The target is a bacterial GIY-YIG nuclease family protein.

Target sequence: MSDGVPDLKLDWERCEGEWSLLTTCDPPPYATGVYVIWEPLLFVRGRRAVCVGQGPIRARLAEHRRDERIGHHGTGSLLVTWAPCRPDARAGVVRFLAARYRPYENQSDPRADPVSVNLPL

Starting minibinder: GFKSVDEIFDFAQKNLEEVAKNLPKSEYKDFLDRNYRYFLADVFGIPVKDVKEFVKSGKMTKKQRKQEKEFREKWKKVGKKVKKKIYGN

The predicted pose of the binder on its target:
Amino acid sequence: MSDGVPDLKLDWERCEGEWSLLTTCDPPPYATGVYVIWEPLLFVRGRRAVCVGQGPIRARLAEHRRDERIGHHGTGSLLVTWAPCRPDARAGVVRFLAARYRPYENQSDPRADPVSVNLPL
Amino acid sequence: GFKSVDEIFDFAQKNLEEVAKNLPKSEYKDFLDRNYRYFLADVFGIPVKDVKEFVKSGKMTKKQRKQEKEFREKWKKVGKKVKKKIYGN
């Protein structure tokens, strides 16, 4: 068995193109899956994960736009990547991504075995 | 990496210009202050959550205080320049 082969391959929003802003991201209304909210960094290359989550993407992002914990990071500067993901894998994917990126606004880790994915960043 | 303080702040300025185009003016100061704390955390090798206390408490050495003063002045200049460019005055 080859190490490094992901359990699932997700269709992440383009990582090398323009990233969607949290404030204006408008995913398809039926999109459900997983997402990562990122903070741009000024003094180094890269992004810093703020939050990893799952569920109906449009609804979840709207909730985060109003969330005070997210607001501490400057909601207007935040970026999002998301991917459709079947319901039975979402919790495992969130656990995998949270372990990999250690988001600043940790939620409780889901009670699921990790499900590895191709990384969005 | 970067070879000089000026190169670091030039890089940060270009990134700030890009972010500020989509950042409400009301969030600008907090965004500047937060990113400055990230920078100091990296330079001084301390957790971000400890930066405010470290700077305030006199725990910095003379060398670190002089260095932080230089960084603060440069970041203030960058912040004013970008604010004028993106938001007008």

All structures and binding outcomes here are computed predictions, untested by experiment.

Does the N35Q mutant, changed in the binder's second helix, lose predicted affinity for the target?

Result: No, it is predicted to gain affinity and becomes the working design. N35 packs against target L42 and hydrogen-bonds to its backbone. Glutamine keeps both contacts and adds hydrogen bonds to target E39 and the P40 backbone, probably because its amide reaches one carbon farther.

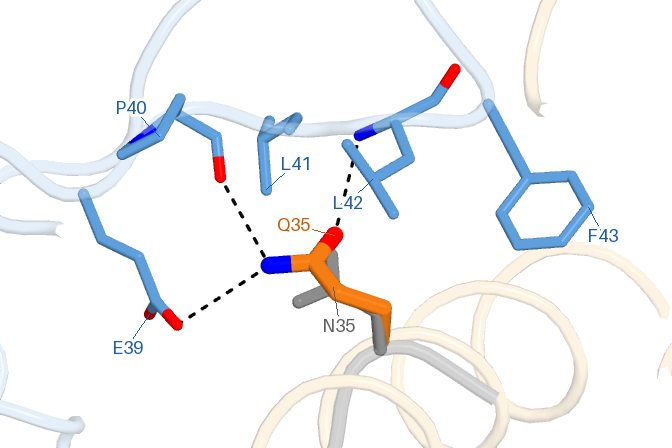
N35Q beside target E39 to F43, with the old side chain gray, the new one orange and target residues blue. Each close-up shows one of several predicted models, with close polar atoms joined by dashes; the discussion ignores those that don't recur across predictions.

Does R34Q, one position earlier, cost us any predicted binding?

Result: Yes, modelled binding weakens. R34 forms a salt bridge with target E39, hydrogen-bonds to the backbone of H72 and H73, and packs against H73. The shorter, uncharged glutamine only grazes these residues, so arginine stays.

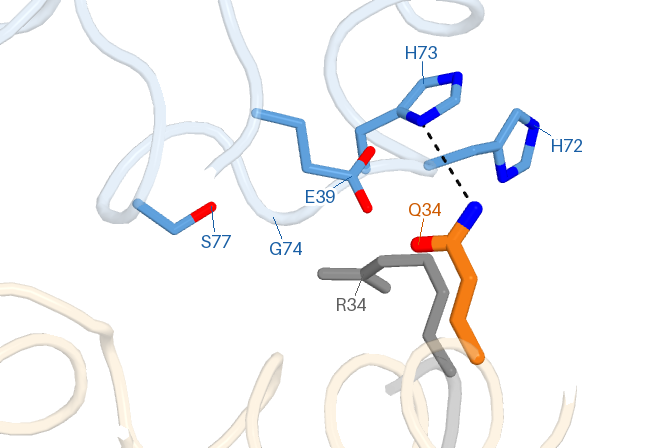
R34Q near target E39, H72 and H73.

How does the Q35Y substitution alter the predicted interaction?

Result: The computed interaction is greatly diminished, and Q35 stays. No reliable pose emerges, so tyrosine's contacts are unknown. Its bulky ring may not fit where glutamine bonds to target E39, P40 and L42.

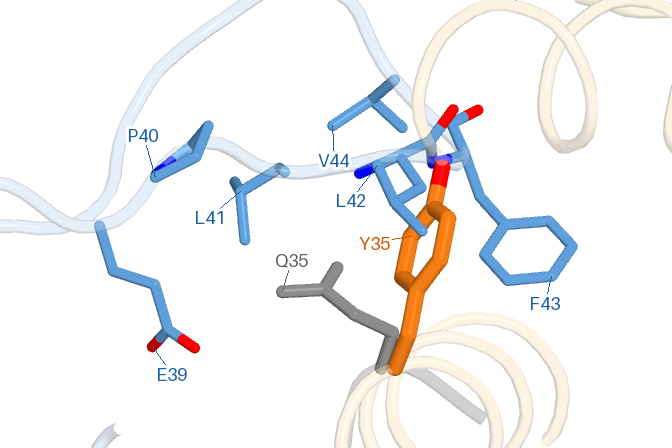
Q35Y laid onto the earlier design's pose, beside target E39 to V44.

Does V48L, in the binder's third helix, improve predicted binding?

Result: No, it is roughly neutral and is not adopted. Valine only brushes target Y104, whereas the longer leucine packs against it. This contact, away from the main site, seems to add little.

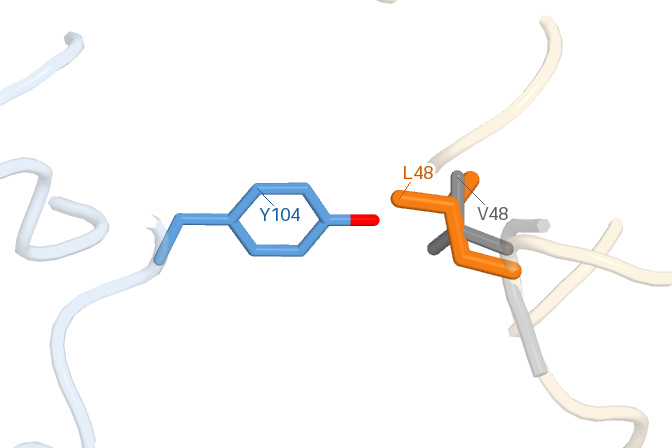
V48L beside target Y104.

Does the Q35M mutant lose predicted affinity?

Result: Yes, affinity is expected to fall, so we keep glutamine. Methionine packs against target E39 and L42 but makes none of the amide's hydrogen bonds. Binder E27 also loses its packing on target G74, and binder Y38 on target L41. Length without a polar tip appears insufficient here.

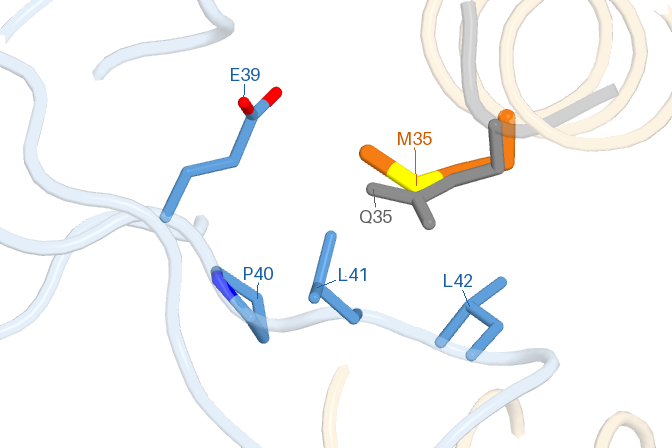
Q35M beside target E39 to L42.

Does F11H, in the binder's first helix, cost us any predicted binding?

Result: Yes, modelled binding drops, and F11 remains. Phenylalanine lies against target F43, V44 and R45, while histidine scarcely meets this loop. A smaller, more polar ring probably suits the largely hydrophobic surface less well.

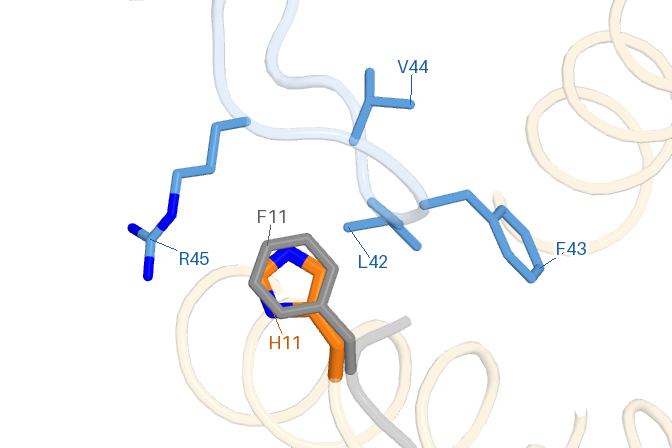
F11H beside target L42 to R45.

How does F31W, in the second helix, alter the predicted interaction?

Result: The computed interaction is sharply diminished, and the mutant is dropped. Tryptophan keeps phenylalanine's packing on target L42 and S77 and adds a hydrogen bond to S77, while binder F11 gains contact with L42. However, binder Q35 loses its bonds to the target's P40 and L42 backbone, and binder Y38 no longer packs on L41. The larger ring seems to disrupt more than it adds.

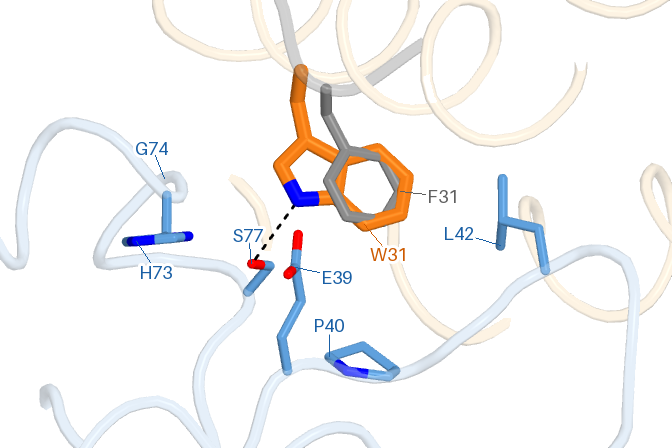
F31W with target E39, P40, L42, H73, G74 and S77.

Does E27L, earlier in that helix, improve predicted binding?

Result: No, it makes modelled binding much worse, so E27 stays. Glutamate packs on target G74 and hydrogen-bonds to the G76 backbone. Leucine, whose side chain cannot form such a bond, only skims G71 and G74. Binder N22 and L23 also lose their packing on target L21 and G76, respectively, suggesting that glutamate steadies this edge of the interface.

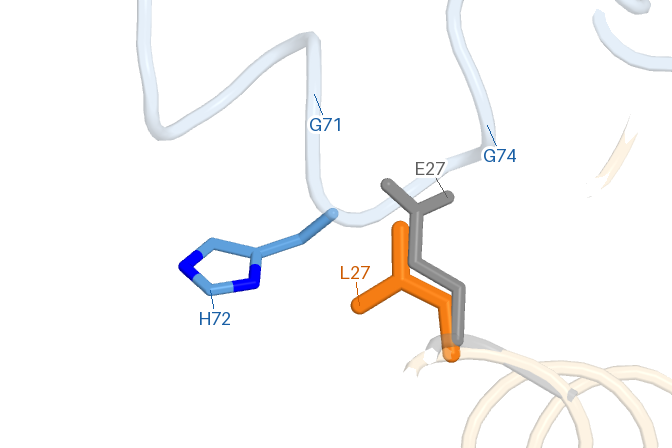
E27L near target G71, H72 and G74, with the old binder laid onto the new pose.

Does the R34Y mutant lose predicted affinity?

Result: Yes, the predicted loss is large, and we keep arginine. The pose shifts, and tyrosine packs on target L21 and L79 in place of arginine's contacts with E39, H72 and H73. Binder V19, N22 and L23 lose packing on target P40, L21 and G76, respectively. Arginine's polar contacts may help hold the whole binder in position.

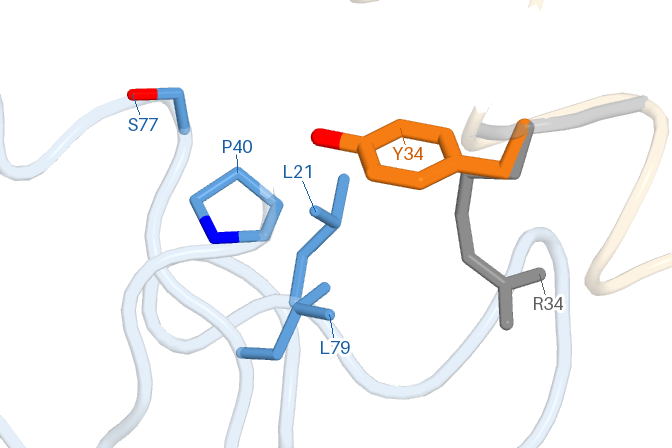
R34Y near target L21, P40, S77 and L79, with the old binder laid onto the new pose.

Does N15F, in the first helix, cost us any predicted binding?

Result: Yes, modelled binding falls steeply, and N15 is retained. Asparagine packs against target L42 and hydrogen-bonds to its backbone. The mutant cannot be placed with confidence, so the cause is uncertain, but phenylalanine is bulkier and its ring cannot supply that bond.

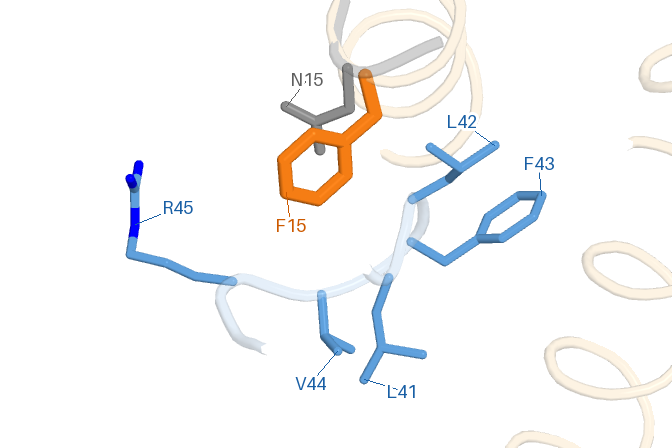
N15F laid onto the earlier design's pose, beside target L41 to R45.

How does F9L, in the same helix, alter the predicted interaction?

Result: It leaves the computed interaction about as strong and is not carried forward. F9 packs on target F43, whereas leucine makes no consistent target contact. Binder F71 now packs on F43, which may compensate.

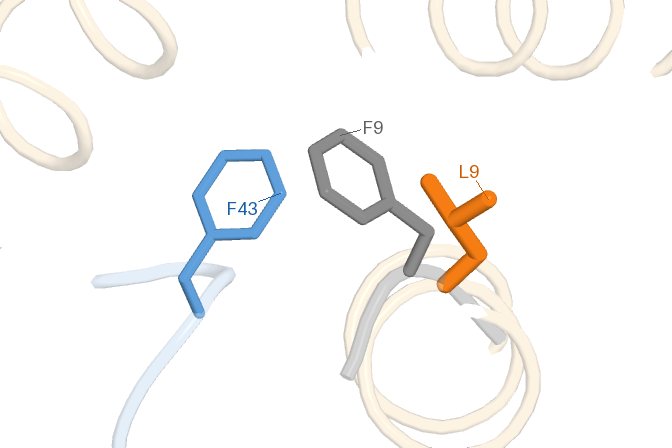
F9L near target F43.

Does W75L, in the binder's fourth helix, improve predicted binding?

Result: No, it makes little difference, and the working design keeps W75. Tryptophan packs on target L42 and F43, while leucine only grazes F43, and binder E27 loses its packing on target G74. These losses leave the neutral outcome unexplained, though other binder residues may cover L42 and F43 well enough.

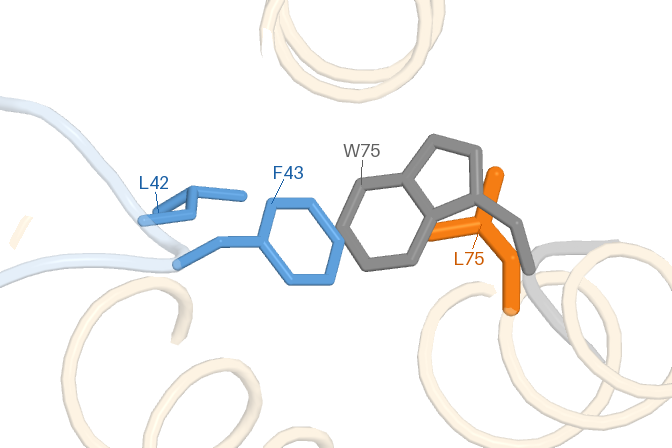
W75L near target L42 and F43.

Does the A12I mutant, changed in the first helix, lose predicted affinity?

Result: Yes, affinity is expected to decline, so alanine stays. Both side chains pack on target L42 and F43. With isoleucine, however, binder I8 and F9 lose contact with F43 as binder Y38 and D42 gain it, and binder E27 comes away from target G74. The branched side chain probably crowds a snug site and rearranges the packing around F43.

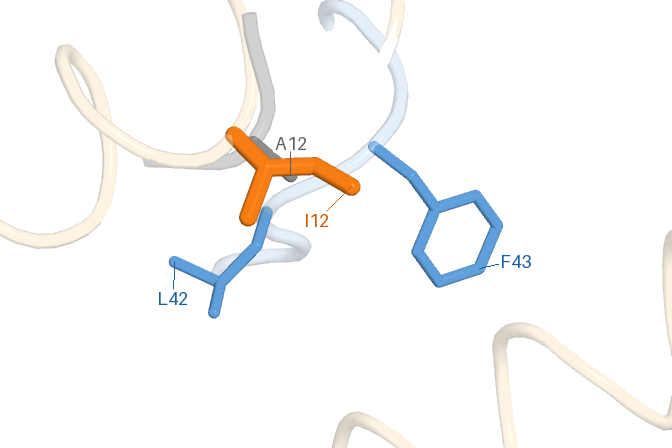
A12I beside target L42 and F43.

Does E27D cost us any predicted binding?

Result: Yes, modelled binding weakens, and the substitution is set aside. Aspartate keeps the negative charge but hardly reaches target G76, giving up glutamate's hydrogen bond there and its packing on G74. Taken with E27L, this suggests that the position needs both reach and a hydrogen-bonding tip.

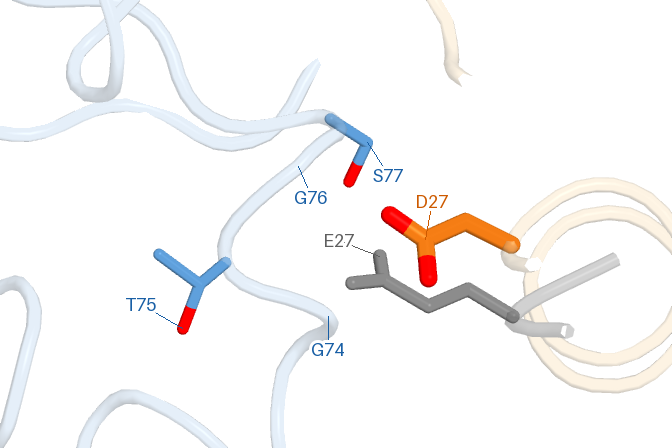
E27D beside target G74 to S77.

How does R34K alter the predicted interaction?

Result: The computed interaction is diminished, and arginine remains. Lysine preserves the salt bridge to target E39 and the bond to the H73 backbone, but loses the H72 bond and the packing on H73. Charge alone seems insufficient, as arginine's broad, flat guanidinium group can engage more partners at once.

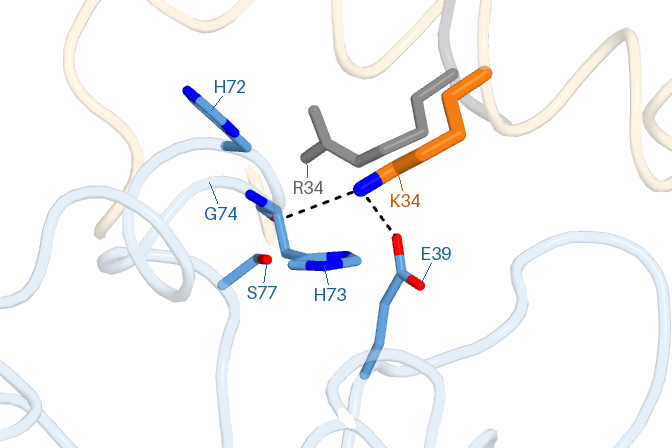
R34K near target E39, H72 and H73.

Does L23K, in the loop between the binder's first two helices, improve predicted binding?

Result: No, it makes modelled binding worse, so L23 stays. Leucine packs on target G76 and S77. Lysine trades this for a hydrogen bond to S77, and binder F31 loses its own packing on S77. Close nonpolar contact appears to be worth more here than the new bond.

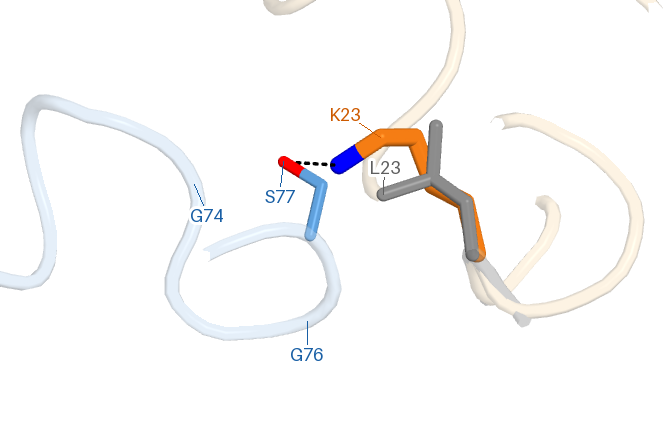
L23K near target G74, G76 and S77.

Does the N22Y mutant, changed at the end of the first helix, lose predicted affinity?

Result: No, it is predicted to gain affinity and becomes the working design. Asparagine packs only on target L21. Tyrosine keeps that contact, extends it to S77 and L79, and hydrogen-bonds to the S77 backbone, while binder P24 gains packing on target G76. A ring with a hydroxyl seems well matched to leucines lying beside an accessible backbone.

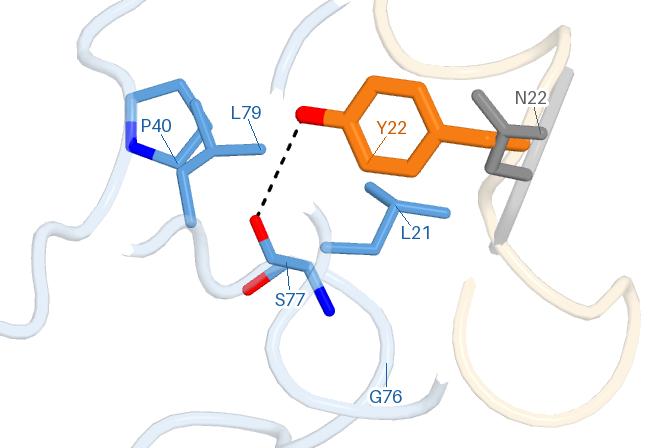
N22Y with target L21, P40, G76, S77 and L79.

The best design overall carries N35Q and N22Y. Its interface is modelled with confidence, and it is predicted to bind far better than the starting design.

Final sequence: GFKSVDEIFDFAQKNLEEVAKYLPKSEYKDFLDRQYRYFLADVFGIPVKDVKEFVKSGKMTKKQRKQEKEFREKWKKVGKKVKKKIYGN

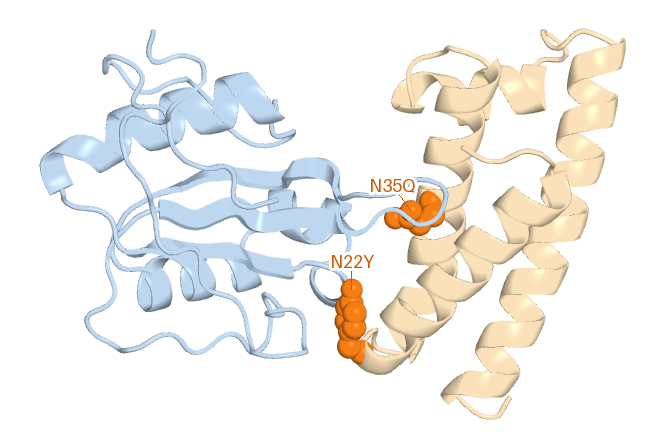
The final complex, with the target pale blue, the binder pale orange and the side chains that differ from the start as orange spheres.

The predictions favor a binder that surrounds the target's L42 and F43 with hydrophobic side chains while hydrogen-bonding to the nearby backbone. On the binder, that means phenylalanine at 11 and 31, a small alanine at 12, and amides at 15 and 35, with glutamine's extra reach preferred at 35. Arginine at 34 links target E39 to H73, and glutamate at 27 reaches the target's G76 backbone. Near target S77, the models prefer leucine at 23 and tyrosine at 22, whose ring also covers target L21 and L79. Binder positions 9, 48 and 75 each tolerate leucine with no clear predicted gain.

The predictions disfavor extra bulk at 12 and 31, aromatic rings at 15, 34 and 35, and more polar replacements at 11 and 23. They also disfavor shortening the side chains at 27 and 34, even with the charge kept. A new contact tends to help only when the surrounding hydrogen bonds and packing largely survive.